Side-chain changes in a minibinder against a Natronococcus DUF7344 protein

The binder covers a mostly helical surface on a DUF7344 domain-containing protein from Natronococcus. One part of this surface is basic, with arginine and lysine side chains, and the adjoining part presents glutamate, glutamine, isoleucine, serine and histidine. Nothing here has been assayed: all structures and effects on binding are model predictions.

Target sequence: MSDEVSRALSRALRRQVLSTLLEHEDGIDLDSLADENPVVASQWEQNQIELYHSHLPKLDDLGFIHWKPETQRIERGERFDEIRAVLDTPDVGDDDSFSSPTSLVFP

Starting binder sequence: NPPPRRRRRRFLRRLIEYYIRILRIKLKKKPSKEMEMYYDYLEKVLEKLDRGEISEDEIEDYENILEFIGRFLAN

Co-folded model of the target and the binder:
Amino acid sequence: MSDEVSRALSRALRRQVLSTLLEHEDGIDLDSLADENPVVASQWEQNQIELYHSHLPKLDDLGFIHWKPETQRIERGERFDEIRAVLDTPDVGDDDSFSSPTSLVFP
Amino acid sequence: NPPPRRRRRRFLRRLIEYYIRILRIKLKKKPSKEMEMYYDYLEKVLEKLDRGEISEDEIEDYENILEFIGRFLAN
């Protein structure tokens, strides 16, 4: 797992964006992402600030998504398969050697 | 070279306090939902900083957000 994948997955909001995109081959807009994702919706005003001004631009710069702030559109980027590979790996709970947030599942 | 992480946190906190002060002044003159959102957000980040609840991975995100808020307040 590359440093860039680890950075992408280091924040809960970035993980929620990417995991929701696993279910949306054609992409999703930001309001619909919030509707589907209780973590995103729970402090929506604050999460919007972070998504707009850091998380979505960062994921776009890394190539994991395409972010179009004018239309609030989020689509899979050219490197999305690298994220899919990590998120589809079962977290069996024996090892949290990833710098990935999935280590939060185990003590 | 980025500055030591303790200096980044100290600078971040000072900048947040500064923007909170500006936002409070502007909000007394004119109600604004957007400015209230930034004010409430910054207050919560300041609380997390003071409790030591901000990780290294979060600092860059807050710096990006503060850069935007600073540009917003300059207009």

The 75-residue binder meets the target through its second and third helices. Each candidate is made from the running best, initially the starting design, and compared with it.

The first candidate carries Asp57→Gln, Glu58→Arg and Glu60→Tyr in the third helix. Asp57 and Glu58 rest against target Ser10 and Arg11, respectively, and Glu60 forms salt bridges with target Arg7 and Lys58. With these changes applied, predicted binding is greatly reduced, and they are dropped. The model finds no reliable placement for the binder. Removing acids and adding an arginine opposite a basic patch probably spoils the charge match, although no single change can be blamed.

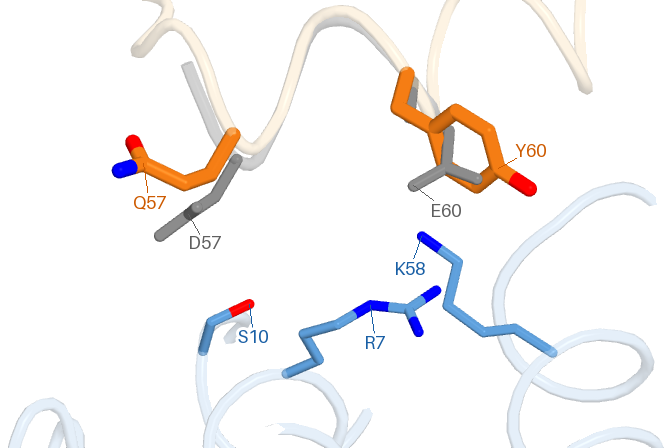
Glu60→Tyr and Asp57→Gln, overlaid on the earlier pose near target Arg7, Ser10 and Lys58, with old side chains gray, new ones orange and target residues blue. In every panel, a dashed line is a polar contact in that particular model; some don't hold up in repeat predictions, and the text doesn't count them.

Phe68→Thr replaces a third-helix ring that lies against target His53. If it is introduced, the predicted verdict is severe impairment, so Phe68 stays. No dependable pose emerges. Threonine is probably too short and polar to replace the broad contact between a phenyl ring and a histidine.

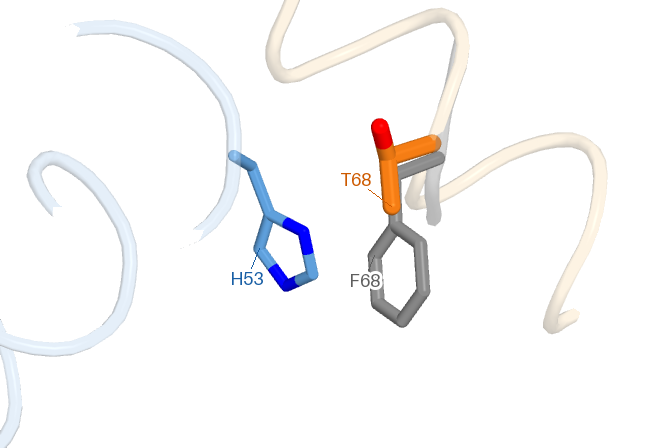
Phe68→Thr beside target His53.

The next candidate combines Arg7→Glu, Met35→Asp and Asp61→Val. Binder Arg7 and Met35, in the first and second helices, have no lasting target contact. Asp61, in the third, forms salt bridges with target Arg11, Arg14 and Lys58, hydrogen-bonds to Ser54 and packs against Ser54 and His55. Computed binding is far weaker, and the set is rejected. The binder's position becomes uncertain. Valine can supply none of the aspartate's polar bonds, making it the likeliest cause, though the other changes may contribute.

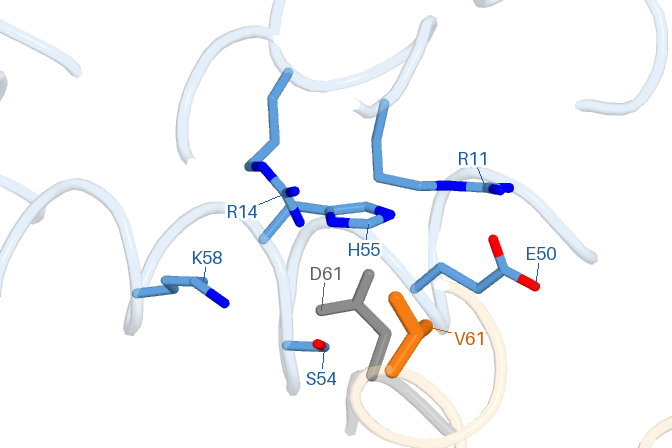
Asp61→Val among target Arg11, Arg14, Ser54, His55 and Lys58.

Met37→Phe, Asp57→Asn and Phe68→Leu span both contact helices. Met37 lies on target Glu45 and Ile49, Asp57 on Ser10, and Phe68 on His53. In the model, the combination seems to hurt binding badly, and it is discarded. No trustworthy complex results. Leucine lacks the flat face that may suit the target histidine, but the added bulk at binder position 37 or the lost charge at 57 could also matter.

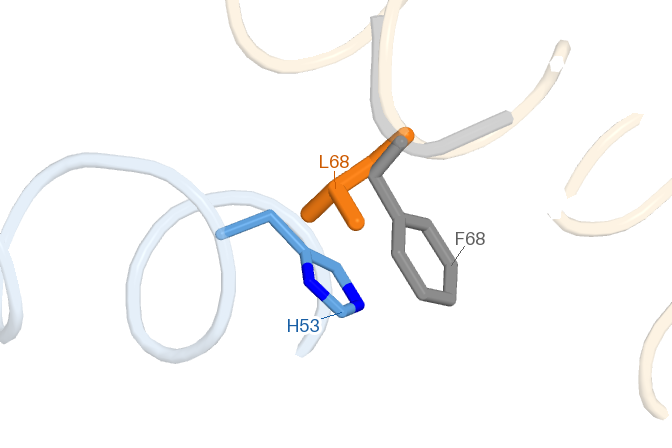
Phe68→Leu, overlaid on the earlier pose beside target His53.

Tyr41→Asn is paired with Tyr62→His. From the second helix, Tyr41 covers target Gln46, Ile49 and Glu50 and hydrogen-bonds to Glu50, which Tyr62 in the third helix only grazes. The predicted effect is strongly detrimental, and both tyrosines stay. The model cannot settle on a binding mode. Loss of the large ring at binder position 41 is the more plausible reason, given how much it covers.

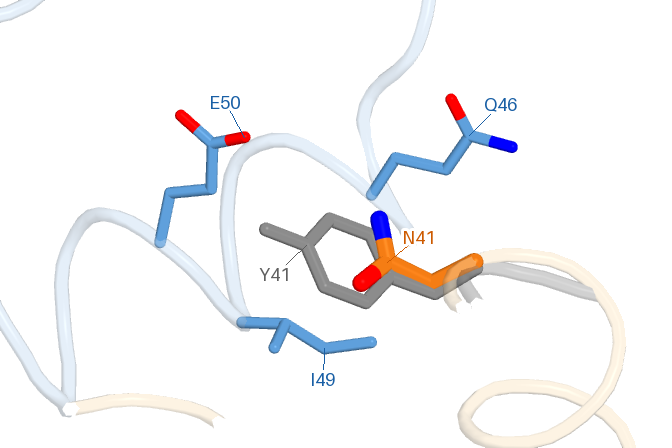
Tyr41→Asn, overlaid on the earlier pose near target Gln46, Ile49 and Glu50.

Asp40→Asn neutralizes a second-helix residue that just brushes target Gln46. With it applied, predicted binding is enhanced, and this candidate becomes the running best. Asn40 makes no persistent target contact, so contacts do not explain the gain. Removing a negative charge in the neighborhood of target Glu45 and Glu50 may ease repulsion.

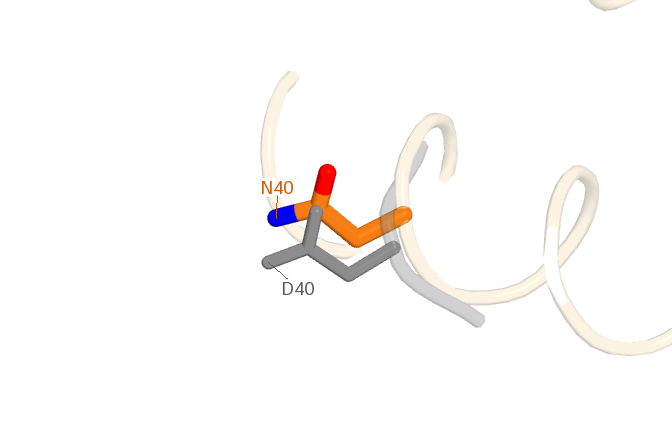
Asp40→Asn, with no target residue near enough to be drawn.

Ile16→Val shortens a first-helix residue that has no regular contact with the target. If it is introduced, the predicted verdict is essentially no change, and Ile16 is retained. Val16 also stays clear of the target. Elsewhere, binder Lys48 comes near the like-charged target Arg11, with no evident net cost.

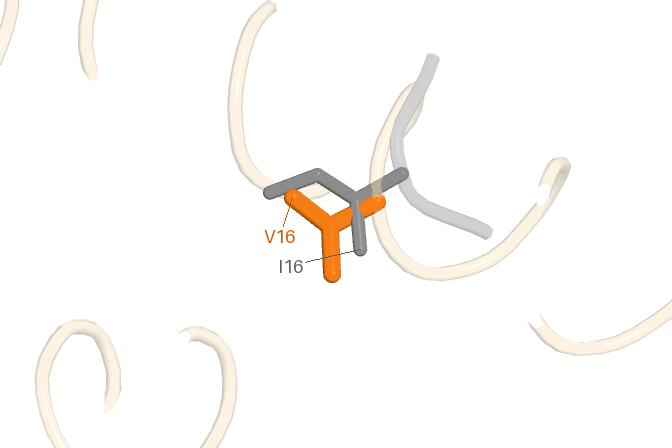
Ile16→Val, with no target residue in drawing range.

Asp61→Gln alters only the acid that bridges target Arg11, Arg14 and Lys58 and contacts Ser54 and His55. Computed binding is much weaker, and the change is rejected. The binder has no well-defined pose. Glutamine can still form hydrogen bonds but is longer and neutral, which suggests that polarity alone is insufficient at this site.

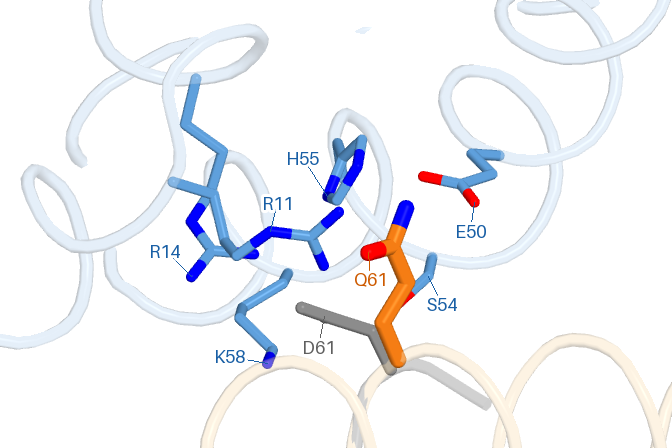
Asp61→Gln, overlaid on the earlier pose among target Arg11, Arg14, Ser54, His55 and Lys58.

Glu58→Val and Tyr62→Phe make the third helix less polar. Glu58 rests on target Arg11, and Tyr62 lightly touches target Glu50. Together they seem to hurt modelled binding greatly, and neither is kept. Val58 and Phe62 make the same contacts as their predecessors, leaving the loss unexplained by contacts. An acid near the target arginine may help even without a steady salt bridge.

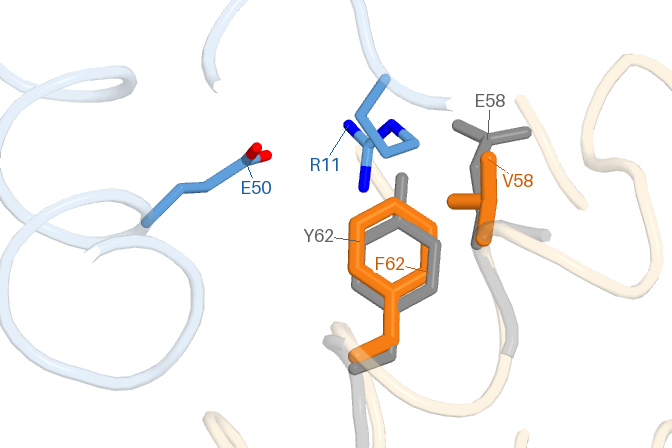
Glu58→Val and Tyr62→Phe near target Arg11 and Glu50.

Another candidate joins Tyr19→Gln with Lys44→Asn. Tyr19, in the first helix, has no stable target contact, while Lys44, in the second, leans on target Gln46. The predicted effect is favorable, and both changes enter the running best. Gln19 remains away from the target, and Asn44 only skims target Gln46. The lysine's packing thus appears dispensable, but no new contact accounts for the gain, and the credit cannot be divided.

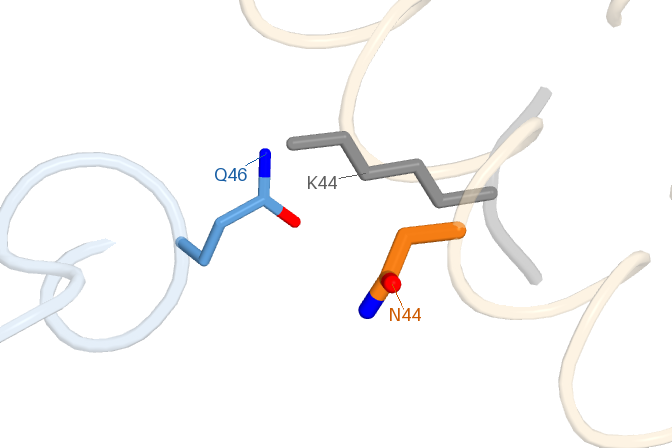
Lys44→Asn beside target Gln46.

Tyr39→Phe removes a hydroxyl from a second-helix residue with no sustained target contact. With it applied, predicted binding is roughly maintained, and the running best keeps Tyr39. Phe39 does not engage the target either, consistent with a hydroxyl that contributes little to the interface.

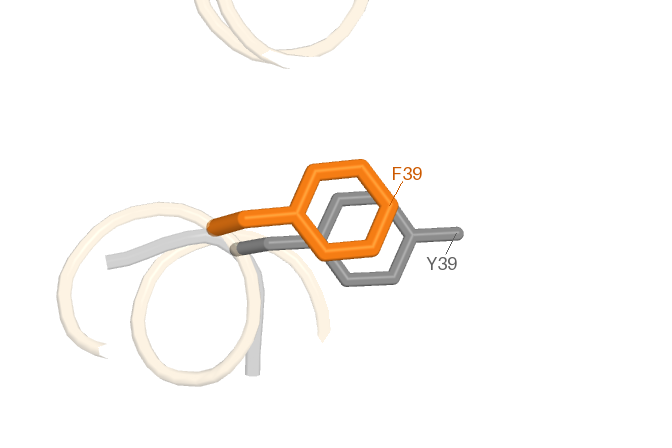
Tyr39→Phe, with no target residue close enough to show.

Tyr38→His and Tyr41→Ala affect successive turns of the second helix. Both tyrosines press on target Ile49, and Tyr41 also contacts Gln46 and hydrogen-bonds to Glu50. If the pair is introduced, the predicted verdict is severe impairment, so it is set aside. No credible pose is found. The smaller side chains probably leave the hydrophobic target isoleucine poorly covered, though their separate effects are unknown.

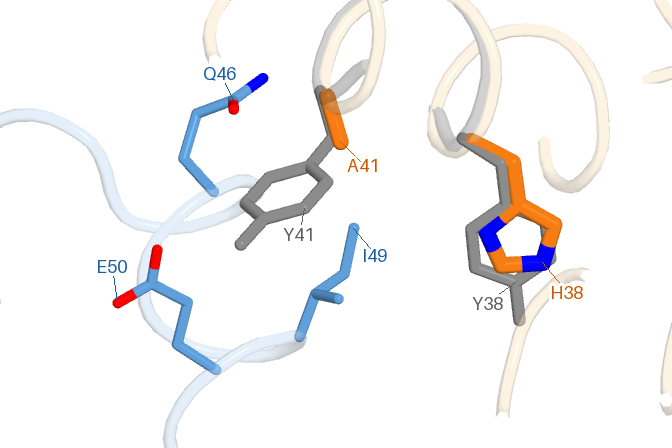
Tyr41→Ala and Tyr38→His, overlaid on the earlier pose near target Gln46, Ile49 and Glu50.

Leu15→Lys, Ile65→Val and Glu67→Asp come together. Ile65, in the third helix, packs against target Glu50, His53 and Ser54, whereas Leu15 in the first and Glu67 in the third lack steady target contacts. Computed binding is tighter, and all three changes pass into the running best. Val65 packs only on target Glu50, and Lys15 and Asp67 stay off the interface. The smaller valine may let the helix seat more comfortably, but the gain belongs to the set and no added contact explains it.

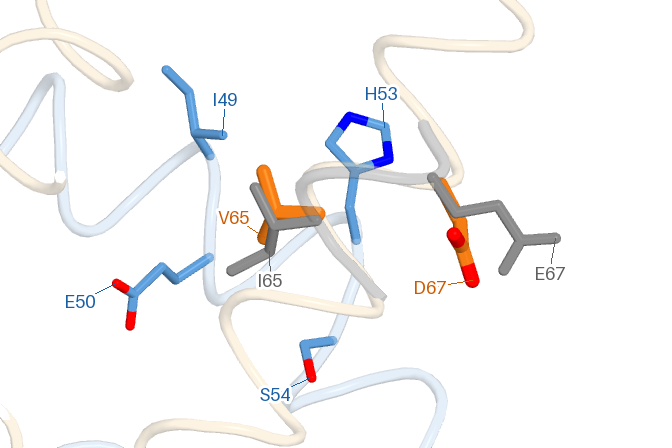
Ile65→Val and Glu67→Asp near target Ile49, Glu50, His53 and Ser54.

Asn40→Phe, Glu60→Phe and Val65→Ala follow. In the running best, Asn40 grazes target Glu45 and Gln46, Glu60 forms a salt bridge with Lys58, and Val65 rests on Glu50. The set seems to hurt predicted binding severely and is dropped. Phe40 packs on target Gln46, but Phe60 only brushes Ser54 and Lys58, and Ala65 scarcely reaches Ile49. The new ring contact apparently cannot offset the lost salt bridge and the thinner packing.

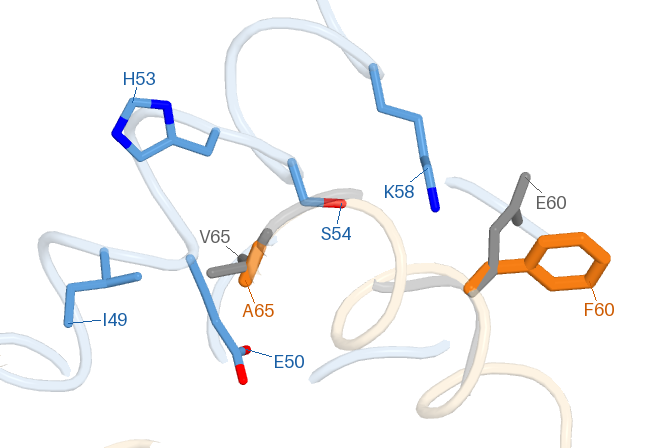
Val65→Ala and Glu60→Phe near target Ile49, Glu50, His53, Ser54 and Lys58.

Tyr38→Leu, Asp61→Asn and Val65→Gln change the residues that meet, respectively, target Ile49, the basic cluster around Arg14, and Glu50. The predicted effect is highly detrimental, and none is adopted. The binder cannot be placed with confidence. Loss of the charge at binder position 61 is a likely contributor, but both packing positions change as well.

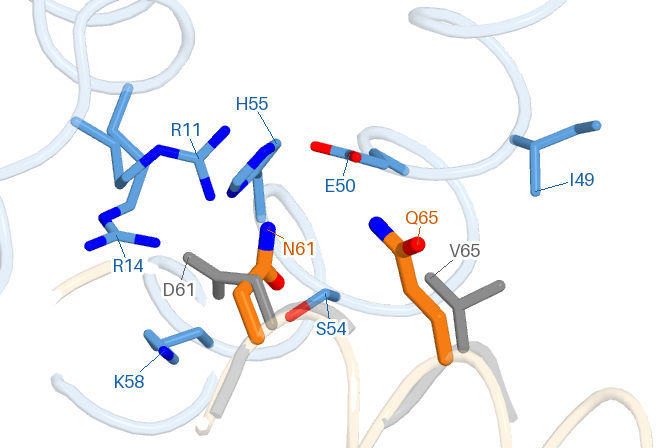
Asp61→Asn and Val65→Gln, overlaid on the earlier pose near target Arg11, Arg14, Ile49, Glu50 and Lys58.

Glu58→Gln and Asp61→Asn turn two acids into amides of similar shape. Glu58 lies against target Arg11, and Asp61 pairs with Arg11, Arg14 and Lys58. With both applied, predicted binding is sharply reduced, and the acids stay. Gln58 still packs on target Arg11, and Asn61 hydrogen-bonds to Ser54 and His55 and packs on His55. The salt bridges from position 61 vanish, however, and binder Asp57 leaves target Ser10. Because shape is nearly preserved, the result points to charge.

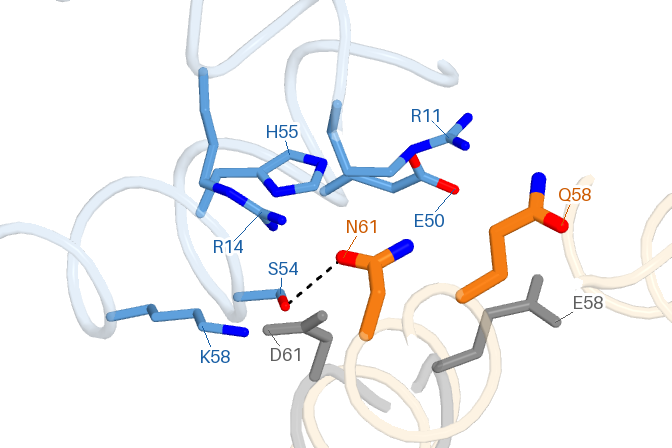
Asp61→Asn and Glu58→Gln among target Arg11, Arg14, Ser54, His55 and Lys58.

Lys33→Arg, Tyr41→Phe and Asp61→Val each alter a polar contact. Lys33, in the second helix, forms a salt bridge with target Glu45, Tyr41 hydrogen-bonds to Glu50, and Asp61 engages the basic cluster. If they are introduced, the predicted verdict is major impairment, so they are rejected. Arg33 loses contact, Phe41 keeps its packing without the hydrogen bond, and Val61 merely packs on target Glu50, Ser54 and His55. Binder Glu58 gains a salt bridge with target Arg11, Val65 shifts from target Glu50 to Ile49, and Asp57 leaves target Ser10. These rearrangements apparently cannot replace the lost polar bonds.

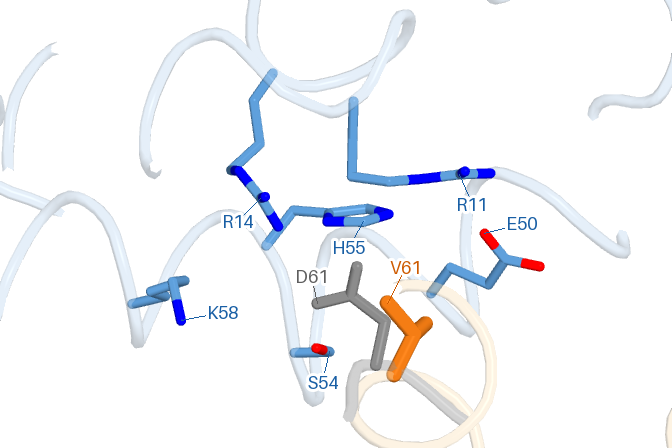
Asp61→Val among target Arg11, Arg14, Glu50, Ser54, His55 and Lys58.

Asp61→Lys reverses the charge facing target Arg11, Arg14 and Lys58. Computed binding is far weaker, and Asp61 is retained. The model yields no reliable complex, probably because a long, positive side chain is repelled where a short acid was attracted.

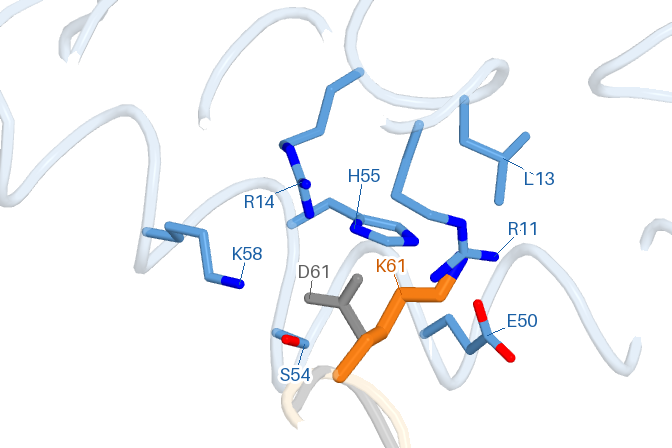
Asp61→Lys, overlaid on the earlier pose among target Arg11, Arg14, Ser54, His55 and Lys58.

The best design overall carries Leu15→Lys, Tyr19→Gln, Asp40→Asn, Lys44→Asn, Ile65→Val and Glu67→Asp. It is predicted to bind far better than the starting design, and its interface is modelled with confidence.

Final binder sequence: NPPPRRRRRRFLRRKIEYQIRILRIKLKKKPSKEMEMYYNYLENVLEKLDRGEISEDEIEDYENVLDFIGRFLAN

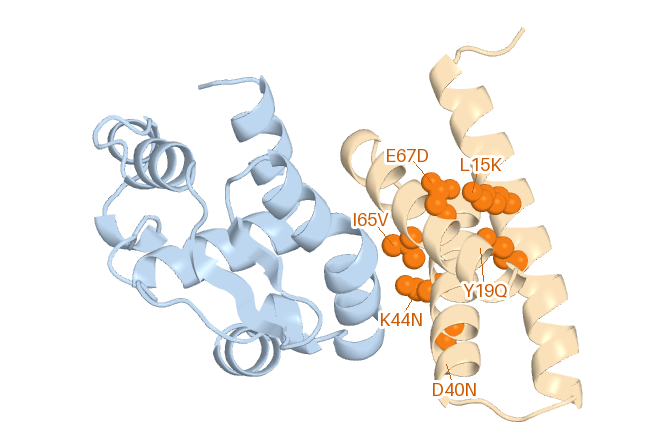
The whole final complex, with the target pale blue, the binder pale orange and the side chains that differ from the start as orange spheres.

Against this target, the predictions favor a short acid at binder position 61, facing target Arg11, Arg14 and Lys58 and hydrogen-bonding to Ser54. Every candidate that replaces Asp61 fares far worse, including those with glutamine or lysine as the sole change. The neighboring Asp57, Glu58 and Glu60 also appear best left acidic, although none is changed alone. Binder Asn64 contacts target Ser54 and is untested.

The predictions also favor an aromatic ring at binder position 68 against target His53, and tyrosines at 38 and 41 over target Ile49, with Tyr41 bonding to target Glu50. Binder Met37 adds packing and Lys33 pairs with target Glu45. Like the tyrosines, both are tested only in combinations. A medium-sized hydrophobic residue such as valine suits binder position 65, and small neutral amides suit the rim at 40 and 44. The predicted gains come from modest interface adjustments and changes outside it. The changes to avoid are neutralizing or reversing the charges opposite the basic patch and shrinking the rings that cover target Ile49 and His53.